Mutations at the Interface of an Antibody Fv with a DUF736 Protein

The target is a bacterial DUF736 domain-containing protein.

Target sequence: MATIGTFTSTENGFTGSIRTLALNVKARISRVENPSDKGPQFRVYAGSVELGAAWQKTSEQGRDYLSVKLDDPSFPAPIYATLAEVEGEDGLQLIWSRPNRD

Starting Fv, with VH and VL each numbered sequentially along the chain: VH: EVQLVQSGAEVKKPGSSVKVSCKASGYSFSSSAISWVRQAPGQGLEWMGEINLLYNSTYYAQKFQGRVTITADESTSTAYMELSSLRSEDTAVYYCARRRVGPDNRFYWGQGTLVTVSS VL: NFMLTQPHSVSESPGKTVTISCTRSSGSIKIQGVQWYQQRPGSAPTTVIYRHDKRSSGVPDRFSGSIDSSSNSASLTISGLKTEDEADYYCQSQNKFREIYVFGGGTKLTVL

The predicted pose of the binder on its target:
């Protein structure tokens, strides 16, 4: 697991940056207009590019977070991450975890 | 100037419903959110829910889920809050409050509407 | 879901300083944000502080807000107390993931 971004709250969602060896972009996580029951509550943008989507989830301990999926034609595979509060950290942390293929 | 003008006081019987209106002026209605907050006599402020007009979505406090419906009519710049299955504990002043969509989370309050629920 | 805890009442003499606390039960008050409202009897609330330390237009600079991350709390400080400051004060915080808002129980300030 690794922190790949930091975000702050805004009225229309969250704003911050995503930094990996291949990515260094400013990003917005914006609420979806007319969200459906099963669809995402947020979409992720870098400028005009739609990078992905996010779903509001609640952990077993009752903590709310966003489950984030980033996908772009330039990626070899989707990037899965969690946007959450982390004790001792300023701002929201975007935490990457490699998906379990087994 | 920003103004929120609410409908007048109402007296209701238990088991009925009330619908309070909130007419907004002096700002872009479609780029804002309208929250509803109530205050029972001698009690504190209690957030009920909001409609976010920029995203056309509604959000409710868990306590009121299923009893409250918040709607808006953009053509008249008016928001509505309807509370059903009224009980005497619902006697309160009901406020609408504008929340500007953006980094500023300030509420701008209407004058309040007294709803009295008595048998 | 979370709660905001405020003292029920505080009192102090004119000219002195009072601090009203607001403690959030879960989730970061600093990350999620906090606002303070003043309510005089018979009136709608008005904003005093937003985004934890920003004064609303027309609010005297003797009103200030702060955050203590270690206790997950916010404070409203009123220096140079005046009798006109006598009112109920409410903190408010939010959960930006769910788009919900919560008020504290309120604090009655008495200026003796």
């Amino acid at each position: 697991m690794a922190t790949i971004g930091t975000f702050t709250s805004t009225e229309n969602g969250f704003t911050g940056s995503i930094r990996t060896l291949a990515l260094n972009v400013k990003a917005r996580i914006s609420r979806v207009e007319n969200p459906s029951d099963k669809g995402p509550q947020f979409r992720v943008y870098a400028g005009s590019v739609e990078l992905g989507a996010a779903w509001q989830k609640t952990s077993e301990q009752g903590r709310d977070y966003l489950s984030v999926k980033l996908d772009d034609p330039s990626f070899p595979a989707p990037i899965y991450a969690t946007l959450a509060e982390v004790e001792g950290e300023d701002g929201l942390q975007l935490i990457w975890s490699r998906p379990n293929r087994d | 100037e920003v103004q929120l003008v609410q409908s007048g006081a109402e007296v209701k019987k238990p088991g009925s419903s009330v619908k309070v209106s909130c007419k907004a002026s002096g700002y872009s209605f479609s780029s804002s959110a309208i929250s509803w907050v109530r205050q029972a006599p001698g009690q504190g402020l209690e957030w009920m829910g909001e409609i976010n007009l920029l995203y056309n979505s509604t959000y409710y406090a868990q306590k009121f889920q299923g009893r409250v419906t918040i709607t808006a009519d953009e053509s008249t710049s008016t928001a509505y809050m309807e509370l059903s299955s009224l009980r005497s504990e619902d006697t309160a002043v009901y406020y609408c409050a504008r929340r500007r969509v953006g980094p500023d989370n300030r509420f701008y309050w209407g004058q309040g509407t007294l709803v009295t629920v008595s048998s | 879901n979370f709660m905001l805890t405020q003292p029920h009442s505080v009192s102090e003499s004119p000219g002195k300083t009072v601090t009203i606390s607001c403690t959030r039960s879960s989730g970061s008050i600093k990350i999620q944000g906090v606002q303070w409202y003043q309510q005089r009897p018979g009136s709608a609330p008005t904003t005093v502080i937003y985004r934890h330390d920003k004064r609303s237009s027309g609010v005297p600079d003797r009103f200030s807000g702060s955050i203590d991350s270690s206790s997950n709390s916010a404070s409203l400080t009123i220096s140079g107390l005046k009798t006109e400051d006598e009112a109920d004060y409410y903190c408010q915080s939010q959960n930006k993931f769910r788009e919900i808002y919560v008020f504290g129980g309120g604090t009655k300030l008495t200026v003796l």

All structures and effects on binding described here are computed predictions, not measurements.

Step 1. With histidine in place of VL Lys96 and methionine in place of VL Glu99, predicted affinity rises sharply. In CDR-L3, His96 keeps the contact with target Ser9 and the backbone hydrogen bond to target Arg31 but leaves target Phe14, while Met99 lies against Arg31 without the former salt bridge. VH loses its hydrogen bonds to target Asn34 and gains contacts with target Glu11 through VH Tyr55 and Gly102. This shift may underlie the gain, though neither mutation can be credited alone. The pair is carried forward in the working design.

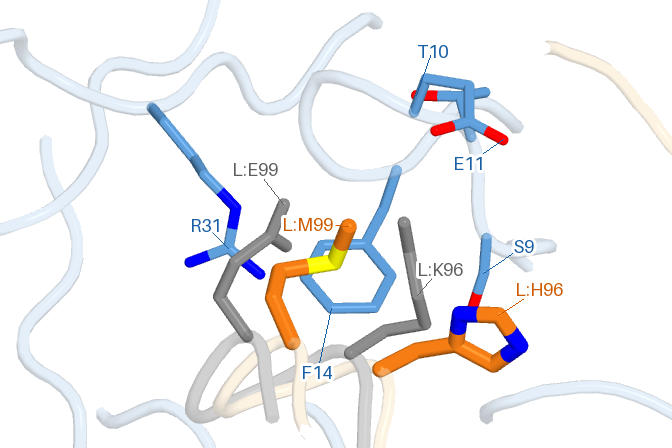
Histidine in place of VL Lys96 and methionine in place of VL Glu99, with old side chains gray, new ones orange and target residues, including Ser9, Phe14 and Arg31, blue. In every panel, a dashed line is a polar contact in that particular model; the description keeps to bonds found in a majority of the models.

Step 2. Tyrosine in place of VL His96 is predicted to diminish binding. The larger ring keeps target Ser9 and also reaches target Thr10 and Phe14. However, VH Asn52 and Gly102 lose their hydrogen bonds to target Glu11, and VL Phe97 loses its backbone bond to target Arg31. The extra packing apparently fails to repay these losses, and histidine stays.

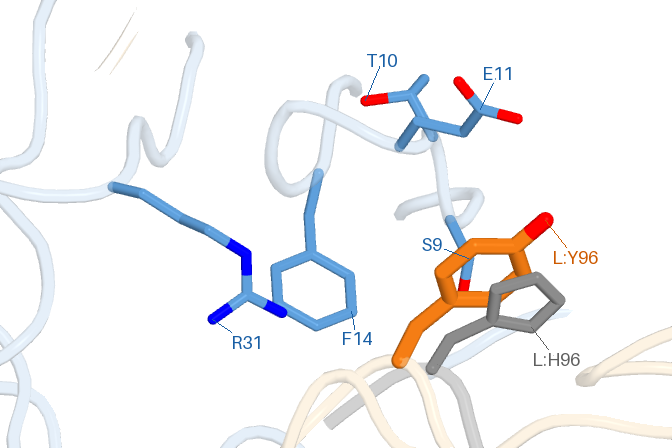
Tyrosine in place of VL His96, with target Ser9, Thr10, Glu11, Phe14 and Arg31.

Step 3. A variant with tyrosine in place of VH Arg99 and glycine in place of VL Ser28 scores below the working design. Arg99, in CDR-H3, forms a salt bridge with target Glu11; the neutral tyrosine only grazes that residue, and other VH contacts with it disappear. In CDR-L1, glycine preserves the backbone hydrogen bond to target Glu85 but not the serine's packing. The lost charge pair is a plausible cause, although the two effects are not separated here.

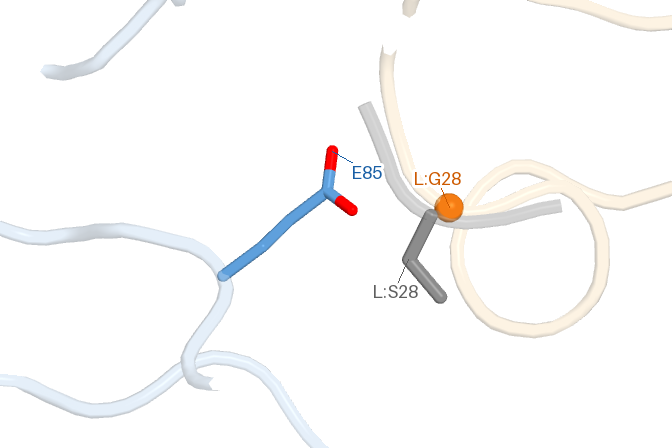
Glycine in place of VL Ser28, beside target Glu85.

Step 4. With glutamine in place of VH Tyr55 and serine in place of VH Arg99, predicted binding is weaker. Tyr55, in CDR-H2, rests against target Glu11 and Asn12, whereas glutamine bonds to the Asn12 backbone and touches target Arg31. The short serine finds no stable partner, so the salt bridge to Glu11 goes, along with contacts from VH Asn52, Val101 and Gly102. A new hydrogen bond from VH Asn56 to target Glu33 seems insufficient compensation.

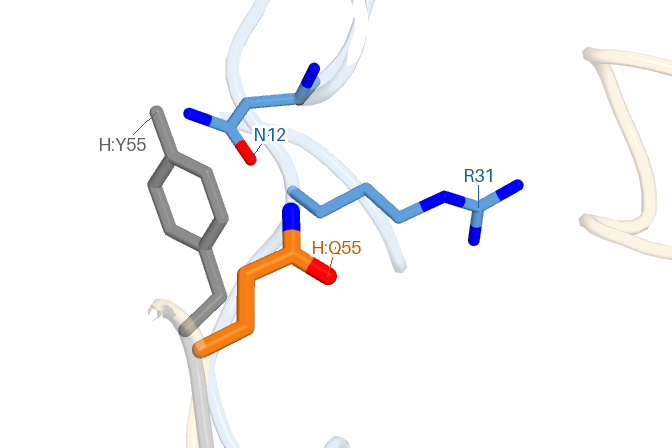
Glutamine in place of VH Tyr55, with target Asn12 and Arg31 and the old binder laid onto the new pose.

Step 5. When histidine in place of VH Tyr55 is the only mutation, predicted affinity falls. The smaller ring still meets target Asn12 but exchanges target Glu11 for Arg31, and the backbone bond from VH Gly102 to Glu11 is lost. Tyrosine may be better shaped to hold this target loop against VH.

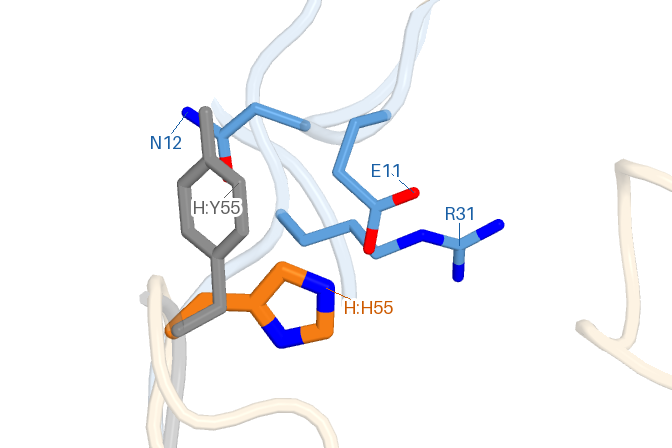
Histidine in place of VH Tyr55, with target Glu11, Asn12 and Arg31 and the old binder superposed on the new pose.

Step 6. With aspartate in place of VH Tyr55 and isoleucine in place of VH Val101, the modelled interface deteriorates severely. Both original residues touch target Glu11, but the variant cannot be placed reliably on the target, so its contacts are unknown. Repulsion between the new aspartate and Glu11 is chemically reasonable but remains conjecture.

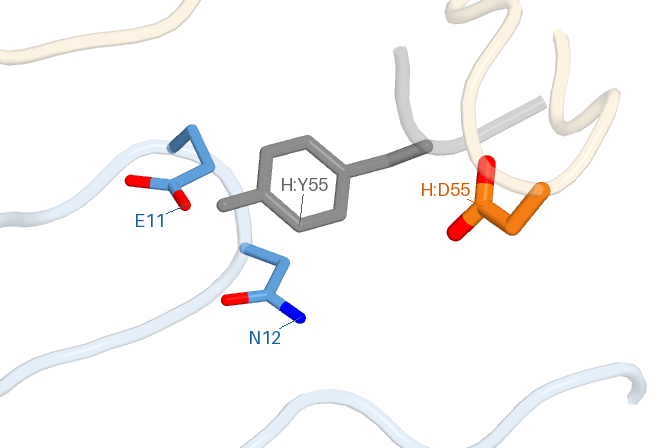
Aspartate in place of VH Tyr55, with target Glu11 and Asn12.

Step 7. Glutamate in place of VH Gly102, together with leucine in place of VL Asn95, is predicted to diminish binding greatly. In the working design, Gly102 makes a backbone hydrogen bond to target Glu11, and Asn95 bonds to target Asp64. No dependable arrangement emerges for the variant. Either an acid near Glu11 or a side chain unable to hydrogen-bond to Asp64 could be responsible.

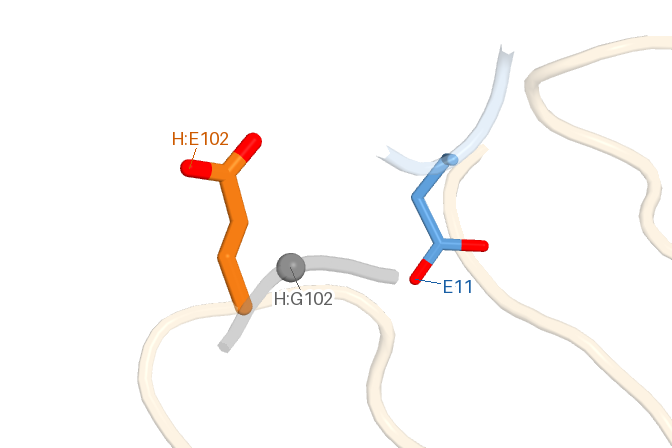
Glutamate in place of VH Gly102, with target Glu11 and the variant laid onto the earlier design's pose.

Step 8. Tyrosine in place of VL Gly27 scores far below the working design. This CDR-L1 glycine only brushes target Arg63 and Glu85; tyrosine lies against both and hydrogen-bonds to the backbone of target Gly62 and Asp64. Across the interface, however, VH Asn52, Tyr55 and Val101 all lose target Glu11. Accommodating the ring may shift the Fv at the expense of these contacts.

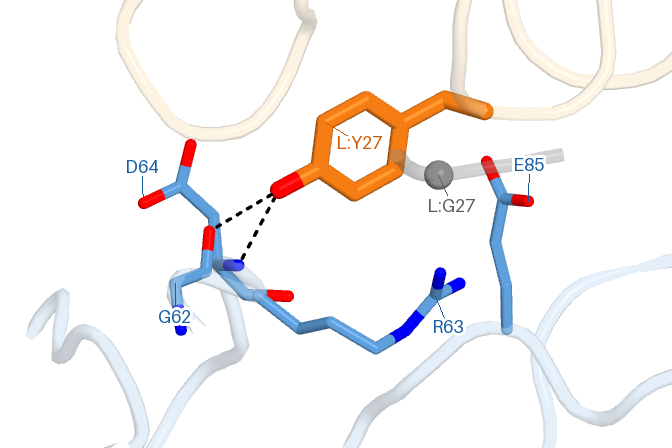
Tyrosine in place of VL Gly27, among target Gly62, Arg63, Asp64 and Glu85.

Step 9. With leucine in place of VH Val101 and threonine in place of VL Arg98, the modelled interface improves. Leucine touches target Glu11, as valine does. Threonine makes only glancing contacts, giving up the arginine's hydrogen bond to target Thr58 and salt bridge with target Asp64, while VL His96 gains a hydrogen bond to target Ser9. These contacts do not readily explain the improvement. Both mutations enter the working design.

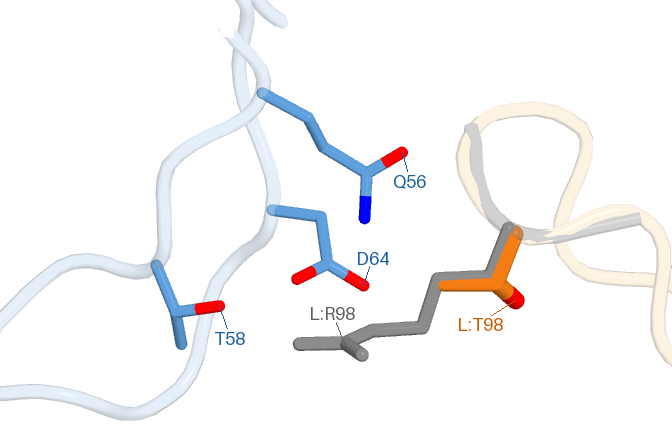
Threonine in place of VL Arg98, with target Gln56, Thr58 and Asp64.

Step 10. Given phenylalanine in place of VH Tyr55 and arginine in place of VL Ile31, predicted affinity falls steeply. Phenylalanine retains the tyrosine's contacts with target Glu11 and Asn12. Ile31 sits against target Glu85, Gly91 and Leu92; arginine adds a bond to the backbone of target Glu89 but loses Leu92, and the salt bridge between VL Lys30 and target Asp90 breaks. The contacts point toward the VL mutation without isolating it.

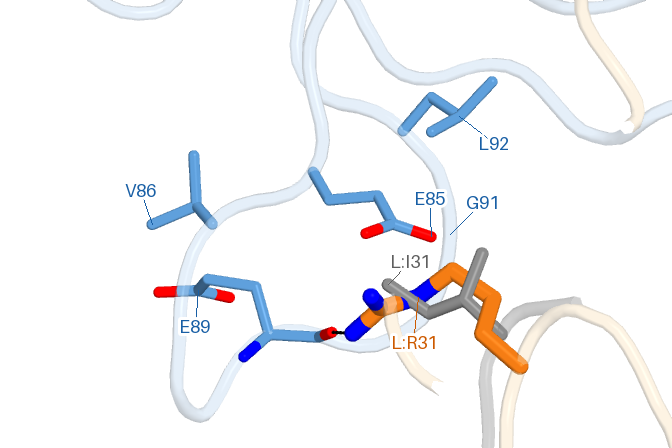
Arginine in place of VL Ile31, with target Glu85, Glu89, Gly91 and Leu92.

Step 11. Glutamate in place of VH Arg100 and lysine in place of VL His96 leave predicted binding essentially unchanged. Arg100 scarcely reaches target Glu11, and its replacement has no steady contact, suggesting a peripheral position. Lysine loses the hydrogen bond to target Ser9 but keeps the packing there and the backbone bond to target Arg31, which may be what matters at this site. Neither mutation is retained.

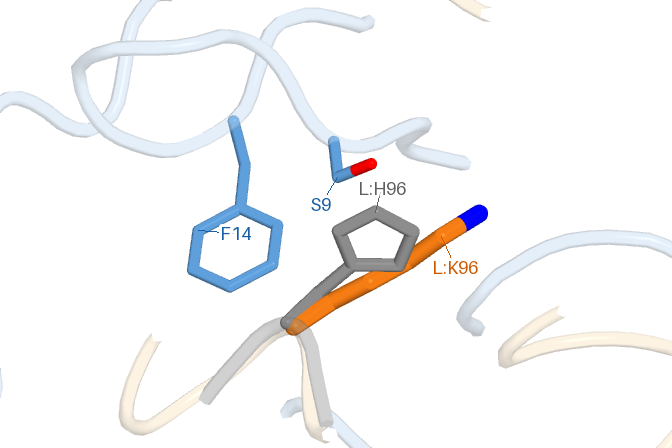
Lysine in place of VL His96, with target Ser9 and Phe14.

Step 12. With histidine in place of VH Asn52 and glutamine in place of VH Tyr59, predicted binding is much weaker. Little changes at these CDR-H2 positions: histidine still hydrogen-bonds to target Glu11, and glutamine, like tyrosine, only skims target Arg31. The cost may be indirect, since VH Tyr55 and Gly102 lose Glu11 and VL His96 loses its bond to target Ser9.

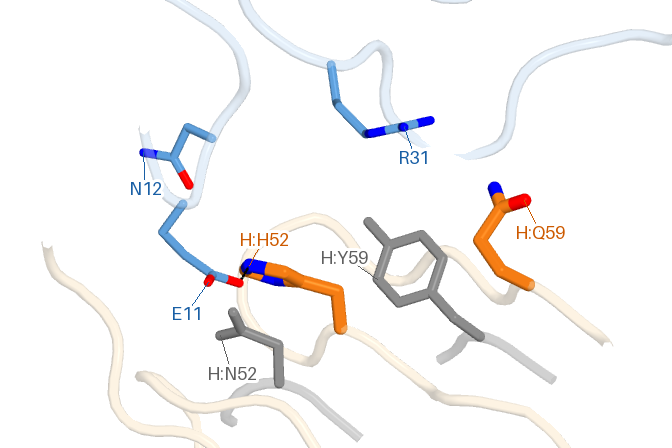
Histidine in place of VH Asn52 and glutamine in place of VH Tyr59, with target Glu11, Asn12 and Arg31.

Step 13. Combining serine in place of VL Ile31 with glutamine in place of VL Met99 lowers predicted affinity greatly. Serine trades the isoleucine's packing, including that against target Leu92, for a hydrogen bond to target Glu85. Glutamine keeps the contact with target Arg31 and adds a bond to the backbone of target Thr10. As in step 10, polar bonds seem a poor substitute for the nonpolar contact of Ile31, though a second mutation again clouds the inference.

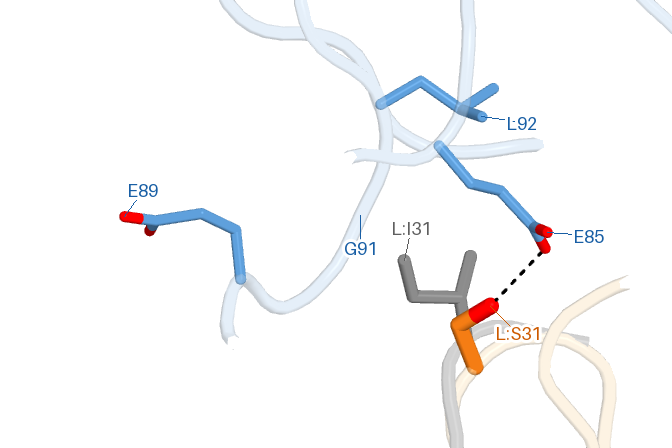
Serine in place of VL Ile31, with target Glu85, Glu89, Gly91 and Leu92.

Step 14. A variant carrying lysine in place of VH Arg99 and leucine in place of VL Met99 scores far below the working design. Leucine maintains the contact with target Arg31. Lysine, despite its positive charge, does not reproduce the salt bridge to target Glu11, and VH Asn52 and Tyr55 also lose that residue. The reach and hydrogen-bonding geometry of arginine may therefore matter as well as its charge.

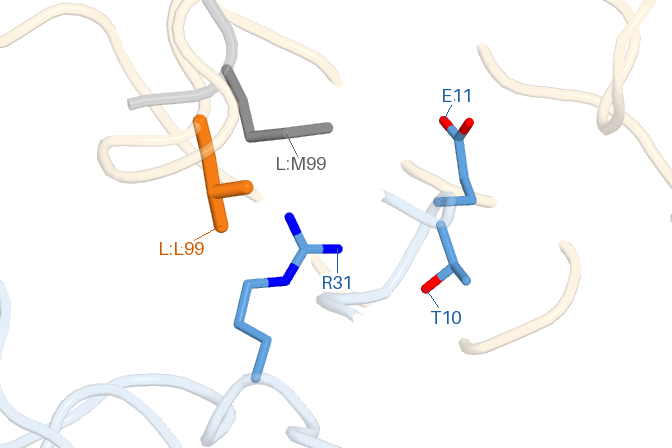
Leucine in place of VL Met99, with target Thr10, Glu11 and Arg31.

Step 15. Glycine in place of VL Ser28, now alone, scores about level with the working design. The backbone bond to target Glu85 survives, while the serine's packing and the salt bridge from VL Lys30 to target Asp90 vanish at little apparent cost. This suggests that the loss in step 3 comes from replacing VH Arg99, although the background differs. Serine stays.

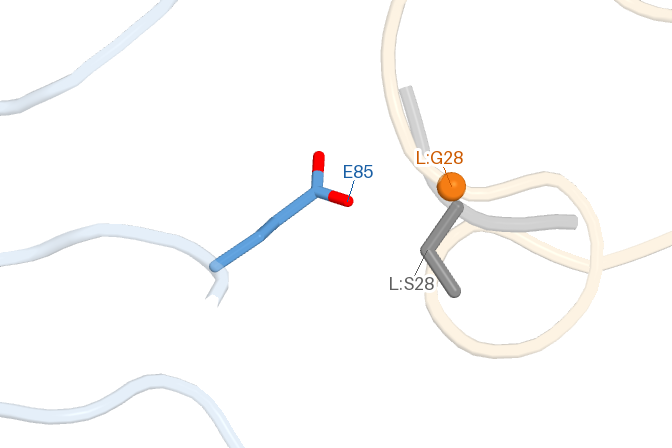
Glycine in place of VL Ser28, shown with target Glu85.

Step 16. Arginine in place of VH Gly102 is predicted to boost binding. It keeps the backbone bond to target Glu11 and adds a salt bridge to it, a hydrogen bond to target Ser9, and packing along target Ser9, Thr10 and Glu11. VL Met99 now touches Glu11 too. These gains apparently outweigh the close approach of VH Glu50 to the like-charged Glu11, and the mutation is kept.

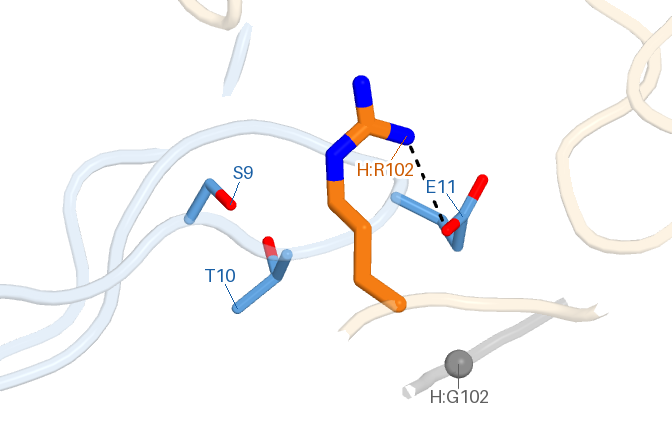
Arginine in place of VH Gly102, with target Ser9, Thr10 and Glu11.

The design from step 16 is the best overall, with predicted binding far stronger than at the start. Its new residues are VH Leu101 and Arg102 and VL His96, Thr98 and Met99.

Final sequences: VH: EVQLVQSGAEVKKPGSSVKVSCKASGYSFSSSAISWVRQAPGQGLEWMGEINLLYNSTYYAQKFQGRVTITADESTSTAYMELSSLRSEDTAVYYCARRRLRPDNRFYWGQGTLVTVSS VL: NFMLTQPHSVSESPGKTVTISCTRSSGSIKIQGVQWYQQRPGSAPTTVIYRHDKRSSGVPDRFSGSIDSSSNSASLTISGLKTEDEADYYCQSQNHFTMIYVFGGGTKLTVL

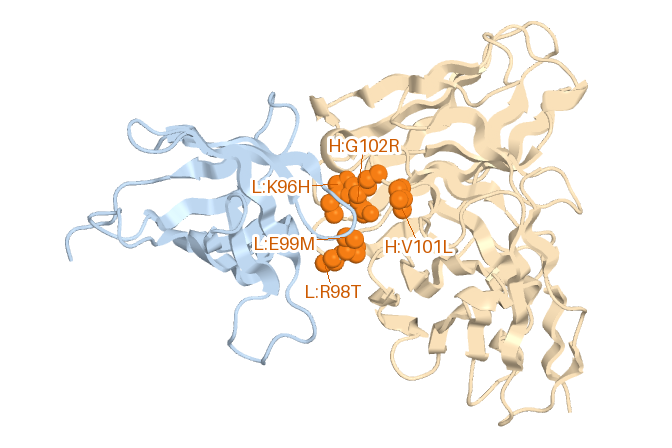
The whole final complex, with the target pale blue, the binder pale orange and side chains that differ from the start as orange spheres.

Above all, the predictions favor a binder that surrounds target Glu11. Arginines at VH 99 and 102 supply opposite charge, VH Asn52 offers a compact hydrogen-bonding group, and the aromatic VH Tyr55 and aliphatic VH Leu101 provide packing.

In VL, they favor nonpolar Ile31 against target Leu92, Met99 alongside target Arg31, and histidine or possibly lysine at position 96 over tyrosine. VL Phe97 lies against target Phe14, Tyr65, Leu66 and Leu92, while VL Gln32 and Asn95 hydrogen-bond to target Glu85 and Asp64 respectively, though none of these three is varied alone. The salt bridges made by VL Lys30, Arg98 and Glu99 in the starting design appear dispensable.

The predictions argue against a bulky ring at VL 27 and, on the less direct evidence of paired mutations, against acids at VH 55 or 102, polar residues at VL 31 and replacement of VH Arg99, even by lysine. More generally, they disfavor new contacts gained while the hold on target Glu11 loosens.